# Side-chain swaps in a minibinder against a Prosopis alba ubiquitin hydrolase-like protein

## The starting design

The starting design was a 70-residue minibinder, a helix followed by four strands, set against ubiquitin carboxyl-terminal hydrolase 12-like from Prosopis alba. All structures and outcomes described here were computed, and none was measured.

Target sequence: MEPTDILVTSKKIAWTIGNFSSLKTNAPHYSDPFTAGHCSWKVAIYRGLEDEKYLGIFLCVADTSTLPQGWSIDAHLTIMVINQISSQKSYAKGLRHKFRASERVRGFRSFMDLTELQDPSSGYILNDYLTVEVEFLELKSESVQPSLLANPTDDEALSVDFKDLAQIERPWCHS

Starting binder: MDERARRAYEAADRVLRQLQDGGRRYTLRLKEYYPDSNIYLFELIDENGNEYALLYDADEEDVDILNFED

Structure prediction before any mutation:
Amino acid sequence: MEPTDILVTSKKIAWTIGNFSSLKTNAPHYSDPFTAGHCSWKVAIYRGLEDEKYLGIFLCVADTSTLPQGWSIDAHLTIMVINQISSQKSYAKGLRHKFRASERVRGFRSFMDLTELQDPSSGYILNDYLTVEVEFLELKSESVQPSLLANPTDDEALSVDFKDLAQIERPWCHS
Amino acid sequence: MDERARRAYEAADRVLRQLQDGGRRYTLRLKEYYPDSNIYLFELIDENGNEYALLYDADEEDVDILNFED
């Protein structure tokens, strides 16, 4: 019996990153975009975020310009760092998140300890290469189309007015 | 706070206003600047108390908002 017996869009993507030791810390490094569930995605890694000694890994909706107004994607997936010497030691974490325009990126700030990851004997980094896999277990998408007329002429004609956020003038003090 | 930090804050705020609907409230607090990557890190807290990291890349003039899964 599979863990899910409802509609499942299964896709596994592997991204191999070279020159890992040369990546800047506190900065994202992106995969090429890839398609899953009729949506464009990309993966970001951080070789330390906030000067932390952790590999950060995030999944991003890569191109929202093709998505309908009010889009959301309920995703269930695993992210895995491949152990290149012993596949049984590959390390995975599960993630479930409803992606939308205001929450387009979700992931782990502390996916794996960088000291362990970069240890030559651990098996995750080989010849300065790292491989990350993402496997989508379930993808459910929806959008809100509140008064779509039969013959819309342009997509921008269906833009929804949004109220602005109120807190603008006091960046480092809110209380 | 110097002029570069102010510009970073203004750019971050502009992106947040474009992304939000319904007048959502948030708090932005500059947390750190990383000279090697020229990135400003902000703590972003929405009106429900959810915490995000907002990264402004001053070279690309681009914003990433990170939502954490523990």

The binder's fourth strand and tail lay along the target strand spanning Val105 to Phe108, joined by backbone hydrogen bonds from binder Asn67 and Glu69. Binder Leu55, Leu66 and Phe68 covered a hydrophobic patch formed by target Tyr46, Leu49 and Phe58. Binder residues 34 to 39 met the target loop at Lys24 to Ala27. Each step was compared with the baseline, the best design up to that point.

## Step 1: Tyr34Phe and Ser37Val

Introducing Tyr34Phe and Ser37Val brought a large decline in predicted binding. Binder Tyr34 had rested against target Asn26, whose backbone was hydrogen-bonded to binder Ser37. Both swaps removed a hydroxyl beside this loop, but the variant could not be placed reliably, leaving the cause open.

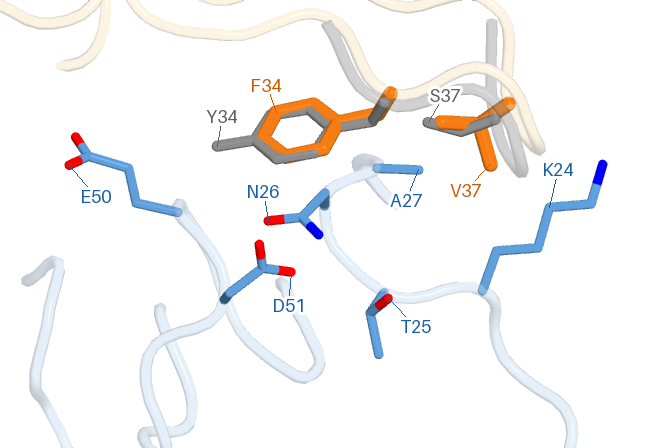
Ser37Val and Tyr34Phe laid onto the earlier pose near target Lys24 to Ala27, with old side chains in gray, new ones in orange and target residues in blue. Only one of the repeated predictions is pictured each time, with dashes for its possible hydrogen bonds; only those that persist from model to model count as bonds in the text.

## Step 2: Asp13Leu and Leu66Phe

When introduced together, Asp13Leu and Leu66Phe severely impaired modelled binding. Binder Asp13, in the helix, had no stable contact, whereas Leu66 sat against target Tyr46 and Phe58. A rigid ring may have fitted that space poorly, although no dependable pose emerged to show it.

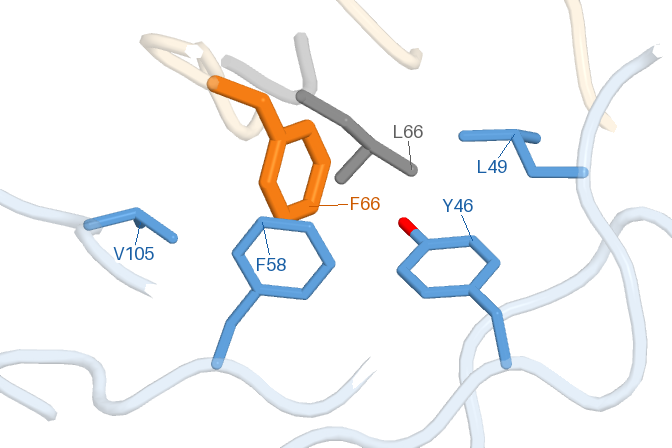
Leu66Phe with target Tyr46, Leu49, Phe58 and Val105.

## Step 3: Arg17Tyr and Asp64Ile

With Arg17Tyr and Asp64Ile, the binder was expected to bind far less tightly. Binder Arg17 had no regular partner on the target, but Asp64, on the fourth strand, hydrogen-bonded to target Tyr30. An isoleucine side chain cannot make that bond, a plausible cost, though the new binding mode was uncertain.

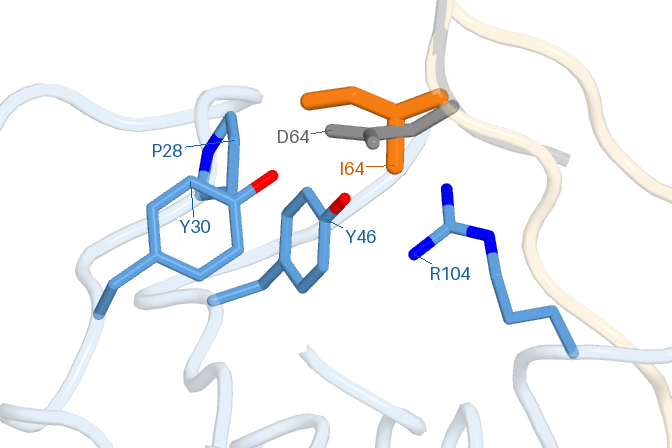
Asp64Ile laid onto the earlier pose, with target Pro28, Tyr30, Tyr46 and Arg104.

## Step 4: Asn67Arg and Phe68Gln

Asn67Arg with Phe68Gln was predicted to be strongly unfavorable. Binder Arg67 lay against target Glu103 and Arg106 without the asparagine's hydrogen bonds to them, and kept backbone pairing with Gly107 but not Val105. Binder Gln68 still met target Arg109 but lost Phe58 and the backbone bond to Arg106. The binder shifted, and both strand pairing and hydrophobic cover appeared to suffer.

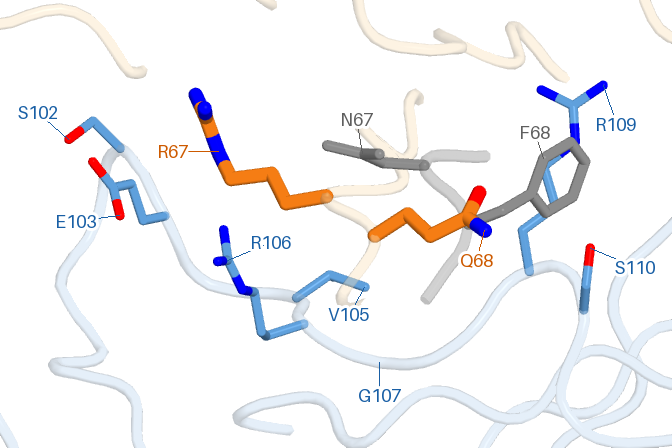
Asn67Arg and Phe68Gln with target Glu103, Val105, Arg106, Gly107 and Arg109.

## Step 5: Gly23Ala, Leu30Asp and Phe68Met

With Gly23Ala, Leu30Asp and Phe68Met in place, the modelled target was engaged much worse than by the baseline, and no clear pose was found. Binder Gly23 had only grazed target Asp164 and Leu165. Methionine removed the ring lying against target Phe58 and Arg109. Binder Leu30 had no lasting target contact, but a charge in its strand could have disturbed the fold.

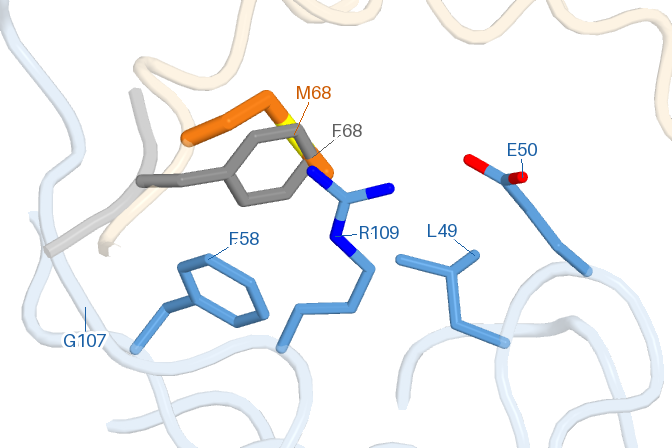
Phe68Met laid onto the earlier pose, with target Leu49, Phe58 and Arg109.

## Step 6: Gly22Glu and Asn50Glu

Given Gly22Glu and Asn50Glu, the binder was predicted to bind better, and this variant became the baseline. Neither original residue had a persistent target contact. Binder Glu22, in the helix, still had none, and binder Glu50, on the third strand, only brushed target Arg106. The pose moved. Added negative charge may have suited this arginine-rich face, but direct contacts did not explain the gain.

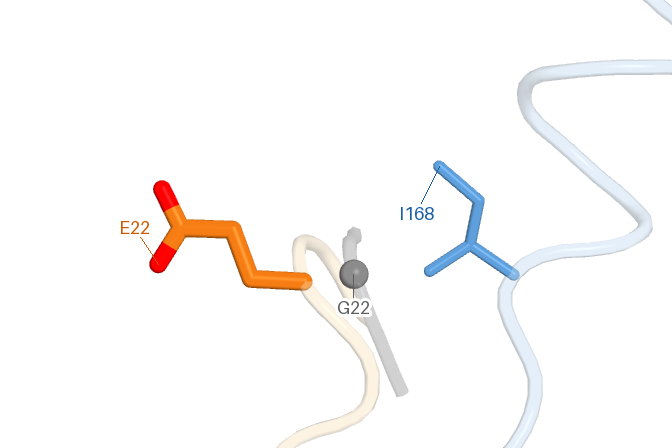
Gly22Glu with target Ile168, the old binder laid onto the new pose.

## Step 7: Asp13Tyr and Tyr26Lys

Introducing Asp13Tyr and Tyr26Lys left predicted binding about the same, and neither was kept. In the new baseline, binder Asp13 had packed and hydrogen-bonded with target Trp172; Tyr13 merely skimmed Phe162. Binder position 26 traded a faint contact with target Cys173 for others with Leu165 and Ile168. In the shifted pose, binder Glu22 gained a salt bridge to target Arg100 and a hydrogen bond to Ser102, perhaps offsetting the loss.

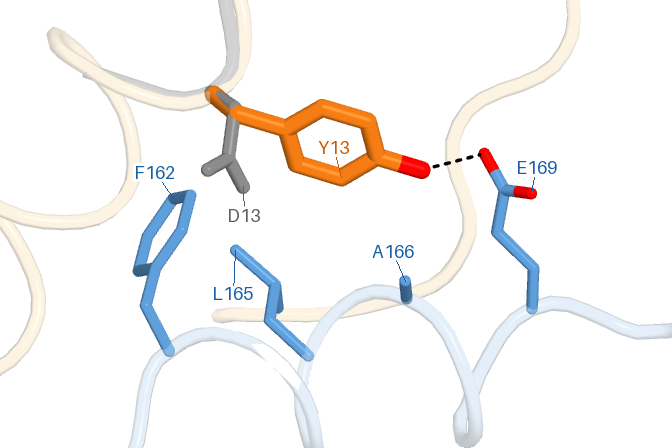
Asp13Tyr with target Phe162, Leu165 and Glu169, the old binder laid onto the new pose.

## Step 8: Asp13Glu, Leu28Tyr and Ser37Leu

Asp13Glu, Leu28Tyr and Ser37Leu greatly impaired computed binding. Binder Glu13 lost target Trp172, and position 28 remained marginal. Binder Leu37 replaced the serine's hydrogen bond with packing against target Lys24, Asn26 and Ala27. As the binder moved, its Arg24 gained a salt bridge to target Glu103, but its Leu19 left target Ala101 and its Asp36 lost a backbone bond to target Lys24. No single swap could be blamed.

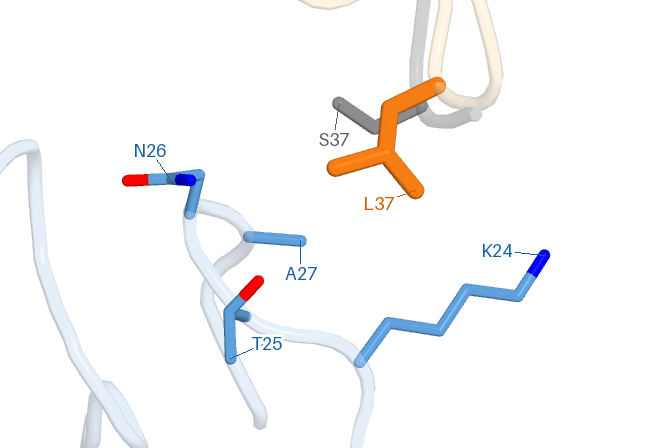
Ser37Leu with target Lys24 to Ala27, the old binder laid onto the new pose.

## Step 9: Leu16Lys, Glu51Ala and Glu69Arg

With Leu16Lys, Glu51Ala and Glu69Arg, much weaker binding was expected. Binder position 16 stayed clear of the target, and Ala51 lost a slight contact with target Arg109. Binder Glu69 had formed a salt bridge with target Arg106, packed against Leu95 and Phe108, and paired with the Gly107 backbone. Arg69 made only a backbone hydrogen bond to Arg106. Reversing the charge beside that arginine was the likeliest cause, though all three swaps made the binder more positive.

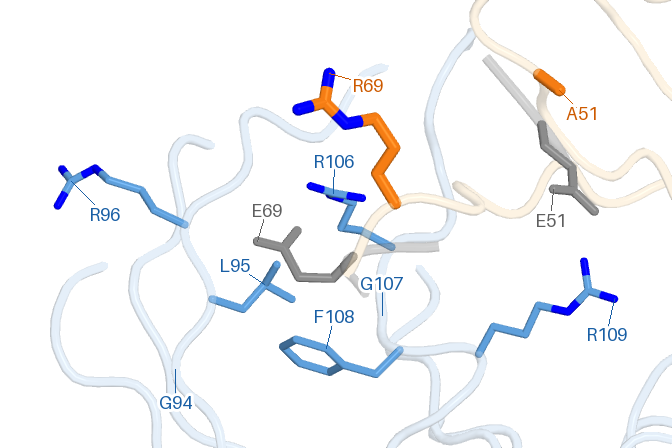
Glu69Arg and Glu51Ala with target Leu95 and Arg106 to Arg109.

## Step 10: Tyr26Leu, Leu44Gln and Asp70Arg

Tyr26Leu, Leu44Gln and Asp70Arg were together highly unfavorable in the prediction. Neither Leu26 nor Gln44 of the binder held a target contact. Its terminal Asp70 had lightly touched target Gly107 to Arg109, while Arg70 reached only Phe108. The pose changed, adding some contacts elsewhere but separating binder Leu19 from target Ala101. Repulsion from target Arg109 or a less stable binder fold may have contributed.

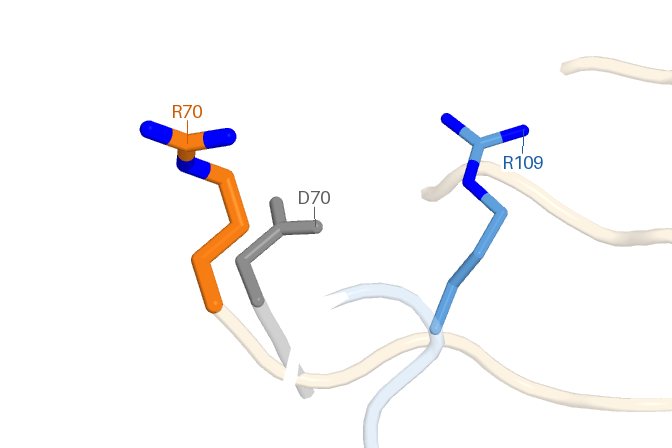
Asp70Arg with target Arg109.

## Step 11: Arg25Leu, Leu55Arg and Leu66Ile

With Arg25Leu, Leu55Arg and Leu66Ile in place, predicted engagement fell far below the baseline, and the binder's position was unresolved. Binder Arg25 had no fixed target partner. Leu55 had covered target Tyr46 and Leu49, and Leu66 had covered Tyr46, Phe58 and Val105. Both a charge and a differently branched side chain could have disrupted this hydrophobic patch.

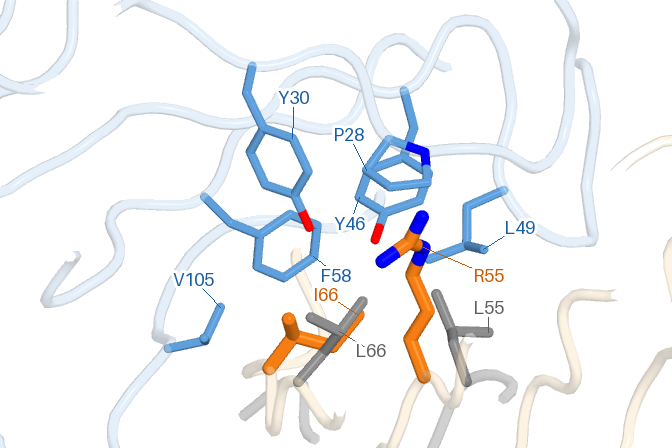
Leu66Ile and Leu55Arg laid onto the earlier pose, with target Tyr46, Leu49, Phe58 and Val105.

## Step 12: Gln20Val and Tyr34Asn

Given Gln20Val and Tyr34Asn, the binder was predicted to bind far worse. Binder Val20 lost the glutamine's contact with target Arg170. Binder Asn34 hydrogen-bonded to the backbone of target Thr25 instead of packing against Asn26. In the altered pose, binder Ser37 lost its bond to Asn26, Leu19 left target Ala101 and Ser102, and binder Glu51 approached the like-charged target Glu50. The ring at position 34 may have helped seat the binder.

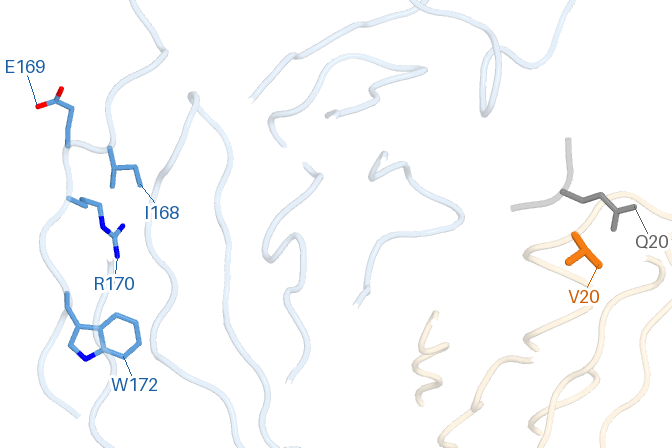
Gln20Val with target Ile168, Glu169, Arg170 and Trp172.

## Step 13: Tyr26Phe and Lys31Gln

Introducing Tyr26Phe and Lys31Gln brought a decline in predicted binding. Binder position 26 gave up only a glancing contact with target Cys173. Binder Lys31, on the first strand, had formed a salt bridge with target Glu50, which neutral Gln31 scarcely reached. That lost charge pair offered the simplest explanation, although binder Leu19 also slipped off target Ala101.

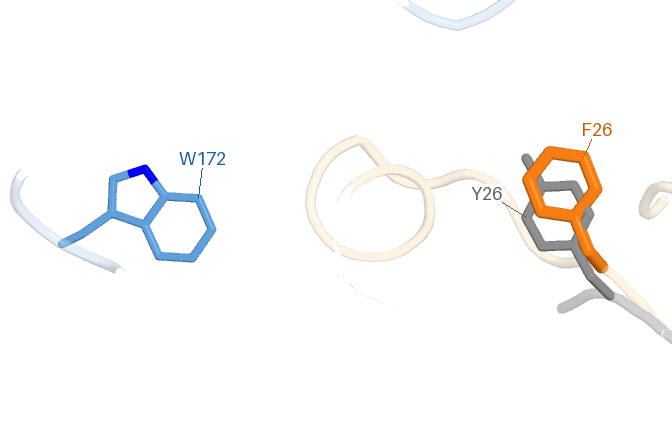
Tyr26Phe with target Trp172.

## Step 14: Gly23Glu and Leu66Tyr

Gly23Glu and Leu66Tyr sharply impaired modelled binding and left no trustworthy pose. Binder Gly23 had just touched target Arg170 from a loop, where glycine's flexibility may have mattered. Tyr66 brought bulk and a hydroxyl to the position facing target Tyr46, Phe58 and Val105. As with phenylalanine and isoleucine, the result suggested a site shaped for leucine, though none was tested alone.

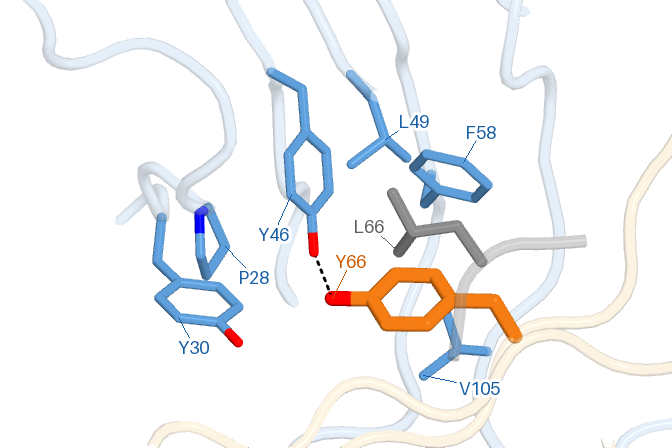
Leu66Tyr with target Tyr46, Leu49, Phe58 and Val105.

## Step 15: Ser37Val and Asn67Gly

With Ser37Val and Asn67Gly, the binder was expected to bind more tightly, and both were carried forward. Binder Val37 exchanged the hydrogen bond to target Asn26 for packing against Lys24 and Ala27. Binder Gly67 gave up the asparagine's contacts with target Arg106 yet kept backbone pairing with Val105 and Gly107, suggesting that the backbone mattered most there. The pose adjusted, binder Tyr52 settled against target Glu103, and binder Asp36 lost its bond to target Lys24. Val37 had also featured in step 1, so its effect seemed to depend on context.

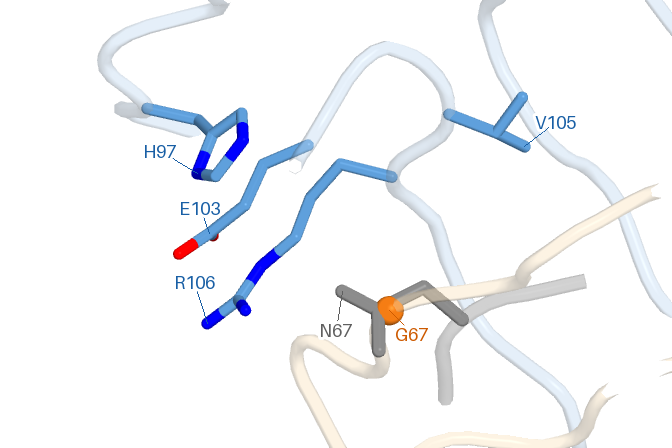
Asn67Gly with target His97, Glu103, Val105 and Arg106.

## Step 16: Leu19Phe, Tyr34Phe and Ile39Arg

Leu19Phe, Tyr34Phe and Ile39Arg were predicted to be favorable and entered the baseline. Binder Leu19 had by then only grazed target Ala101, whereas Phe19 lay against Ser102. Binder Phe34 preserved the ring contact with target Asn26. The longer Arg39 kept Ala27, reached Pro28 and hydrogen-bonded to the Asn26 backbone, as Ser37 once had. With the pose shifted, binder Gln18 met target Ala101 and Ser102, and Glu22 formed a salt bridge with Arg100.

Both swaps from step 1 were now present, possibly tolerated because Arg39 supplied the missing hydrogen bond, although Val37 had been accepted without it in step 15.

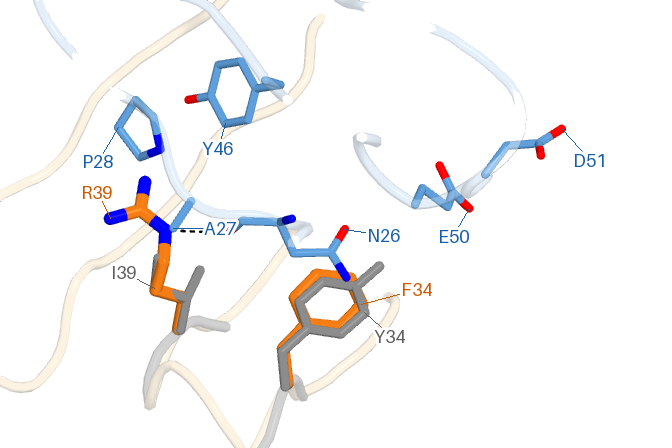
Ile39Arg and Tyr34Phe with target Asn26, Ala27, Pro28 and Glu50.

## Step 17: Gln18Glu and Phe68Tyr

With Gln18Glu and Phe68Tyr in place, predicted engagement roughly matched the baseline, which was retained. Binder Glu18 kept the contacts with target Ala101 and Ser102. Binder Tyr68 still packed against target Phe58 and Arg109, with a hydrogen bond to Arg109 replacing the backbone bond to Arg106. Unlike glutamine and methionine, tyrosine preserved the ring, which probably explained its tolerance.

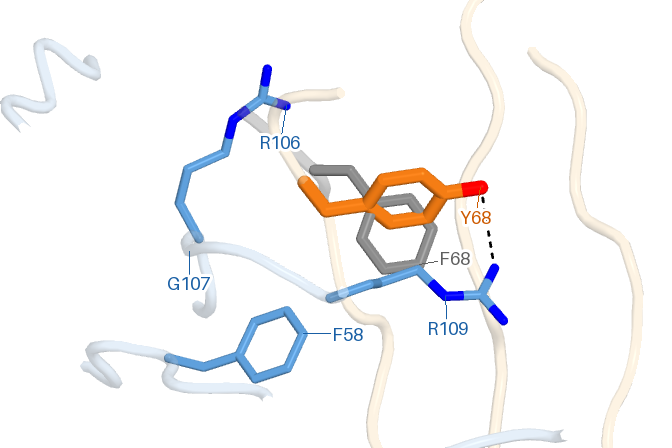
Phe68Tyr with target Phe58, Arg106, Gly107 and Arg109.

## The final design

The best design, from step 16, carried Leu19Phe, Gly22Glu, Tyr34Phe, Ser37Val, Ile39Arg, Asn50Glu and Asn67Gly. It had a confidently modelled interface and was predicted to bind far better than the starting design.

Final binder: MDERARRAYEAADRVLRQFQDEGRRYTLRLKEYFPDVNRYLFELIDENGEEYALLYDADEEDVDILGFED

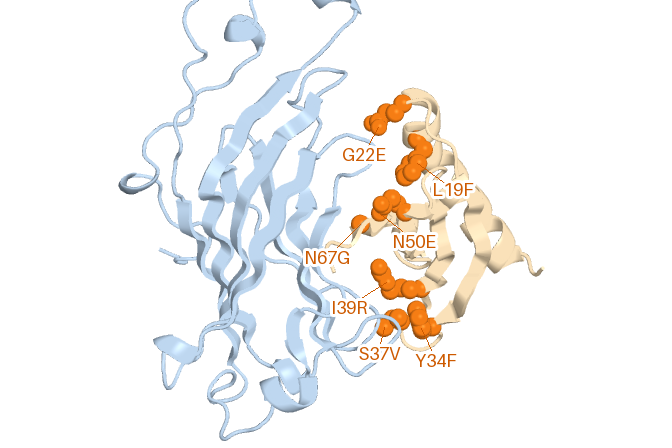
The final complex, with the target in pale blue, the binder in pale orange and side chains that differ from the start as orange spheres.

## What the target wants from a binder

Because swaps always came in groups, these preferences remained inferences. The predictions favored backbone pairing with target Val105 and Gly107, for which glycine sufficed at binder position 67. Over target Tyr46, Leu49 and Phe58, they favored leucines at binder positions 55 and 66 and an aromatic ring at 68.

Around that center, they favored binder Glu69 against target Arg106, Lys31 against target Glu50, Asp64 against Tyr30 and Tyr52 against Glu103. The target loop from Lys24 to Pro28 was suited by a ring at binder position 34, valine at 37 and arginine at 39. The loop from Arg100 to Ser102 was suited by binder Phe19 and Glu22.

The predictions argued against adding positive charge at binder positions 67, 69 and 70 near the target's arginines, replacing Leu66, putting a charge at 55, removing the rings at 34 and 68, or breaking the Lys31 salt bridge.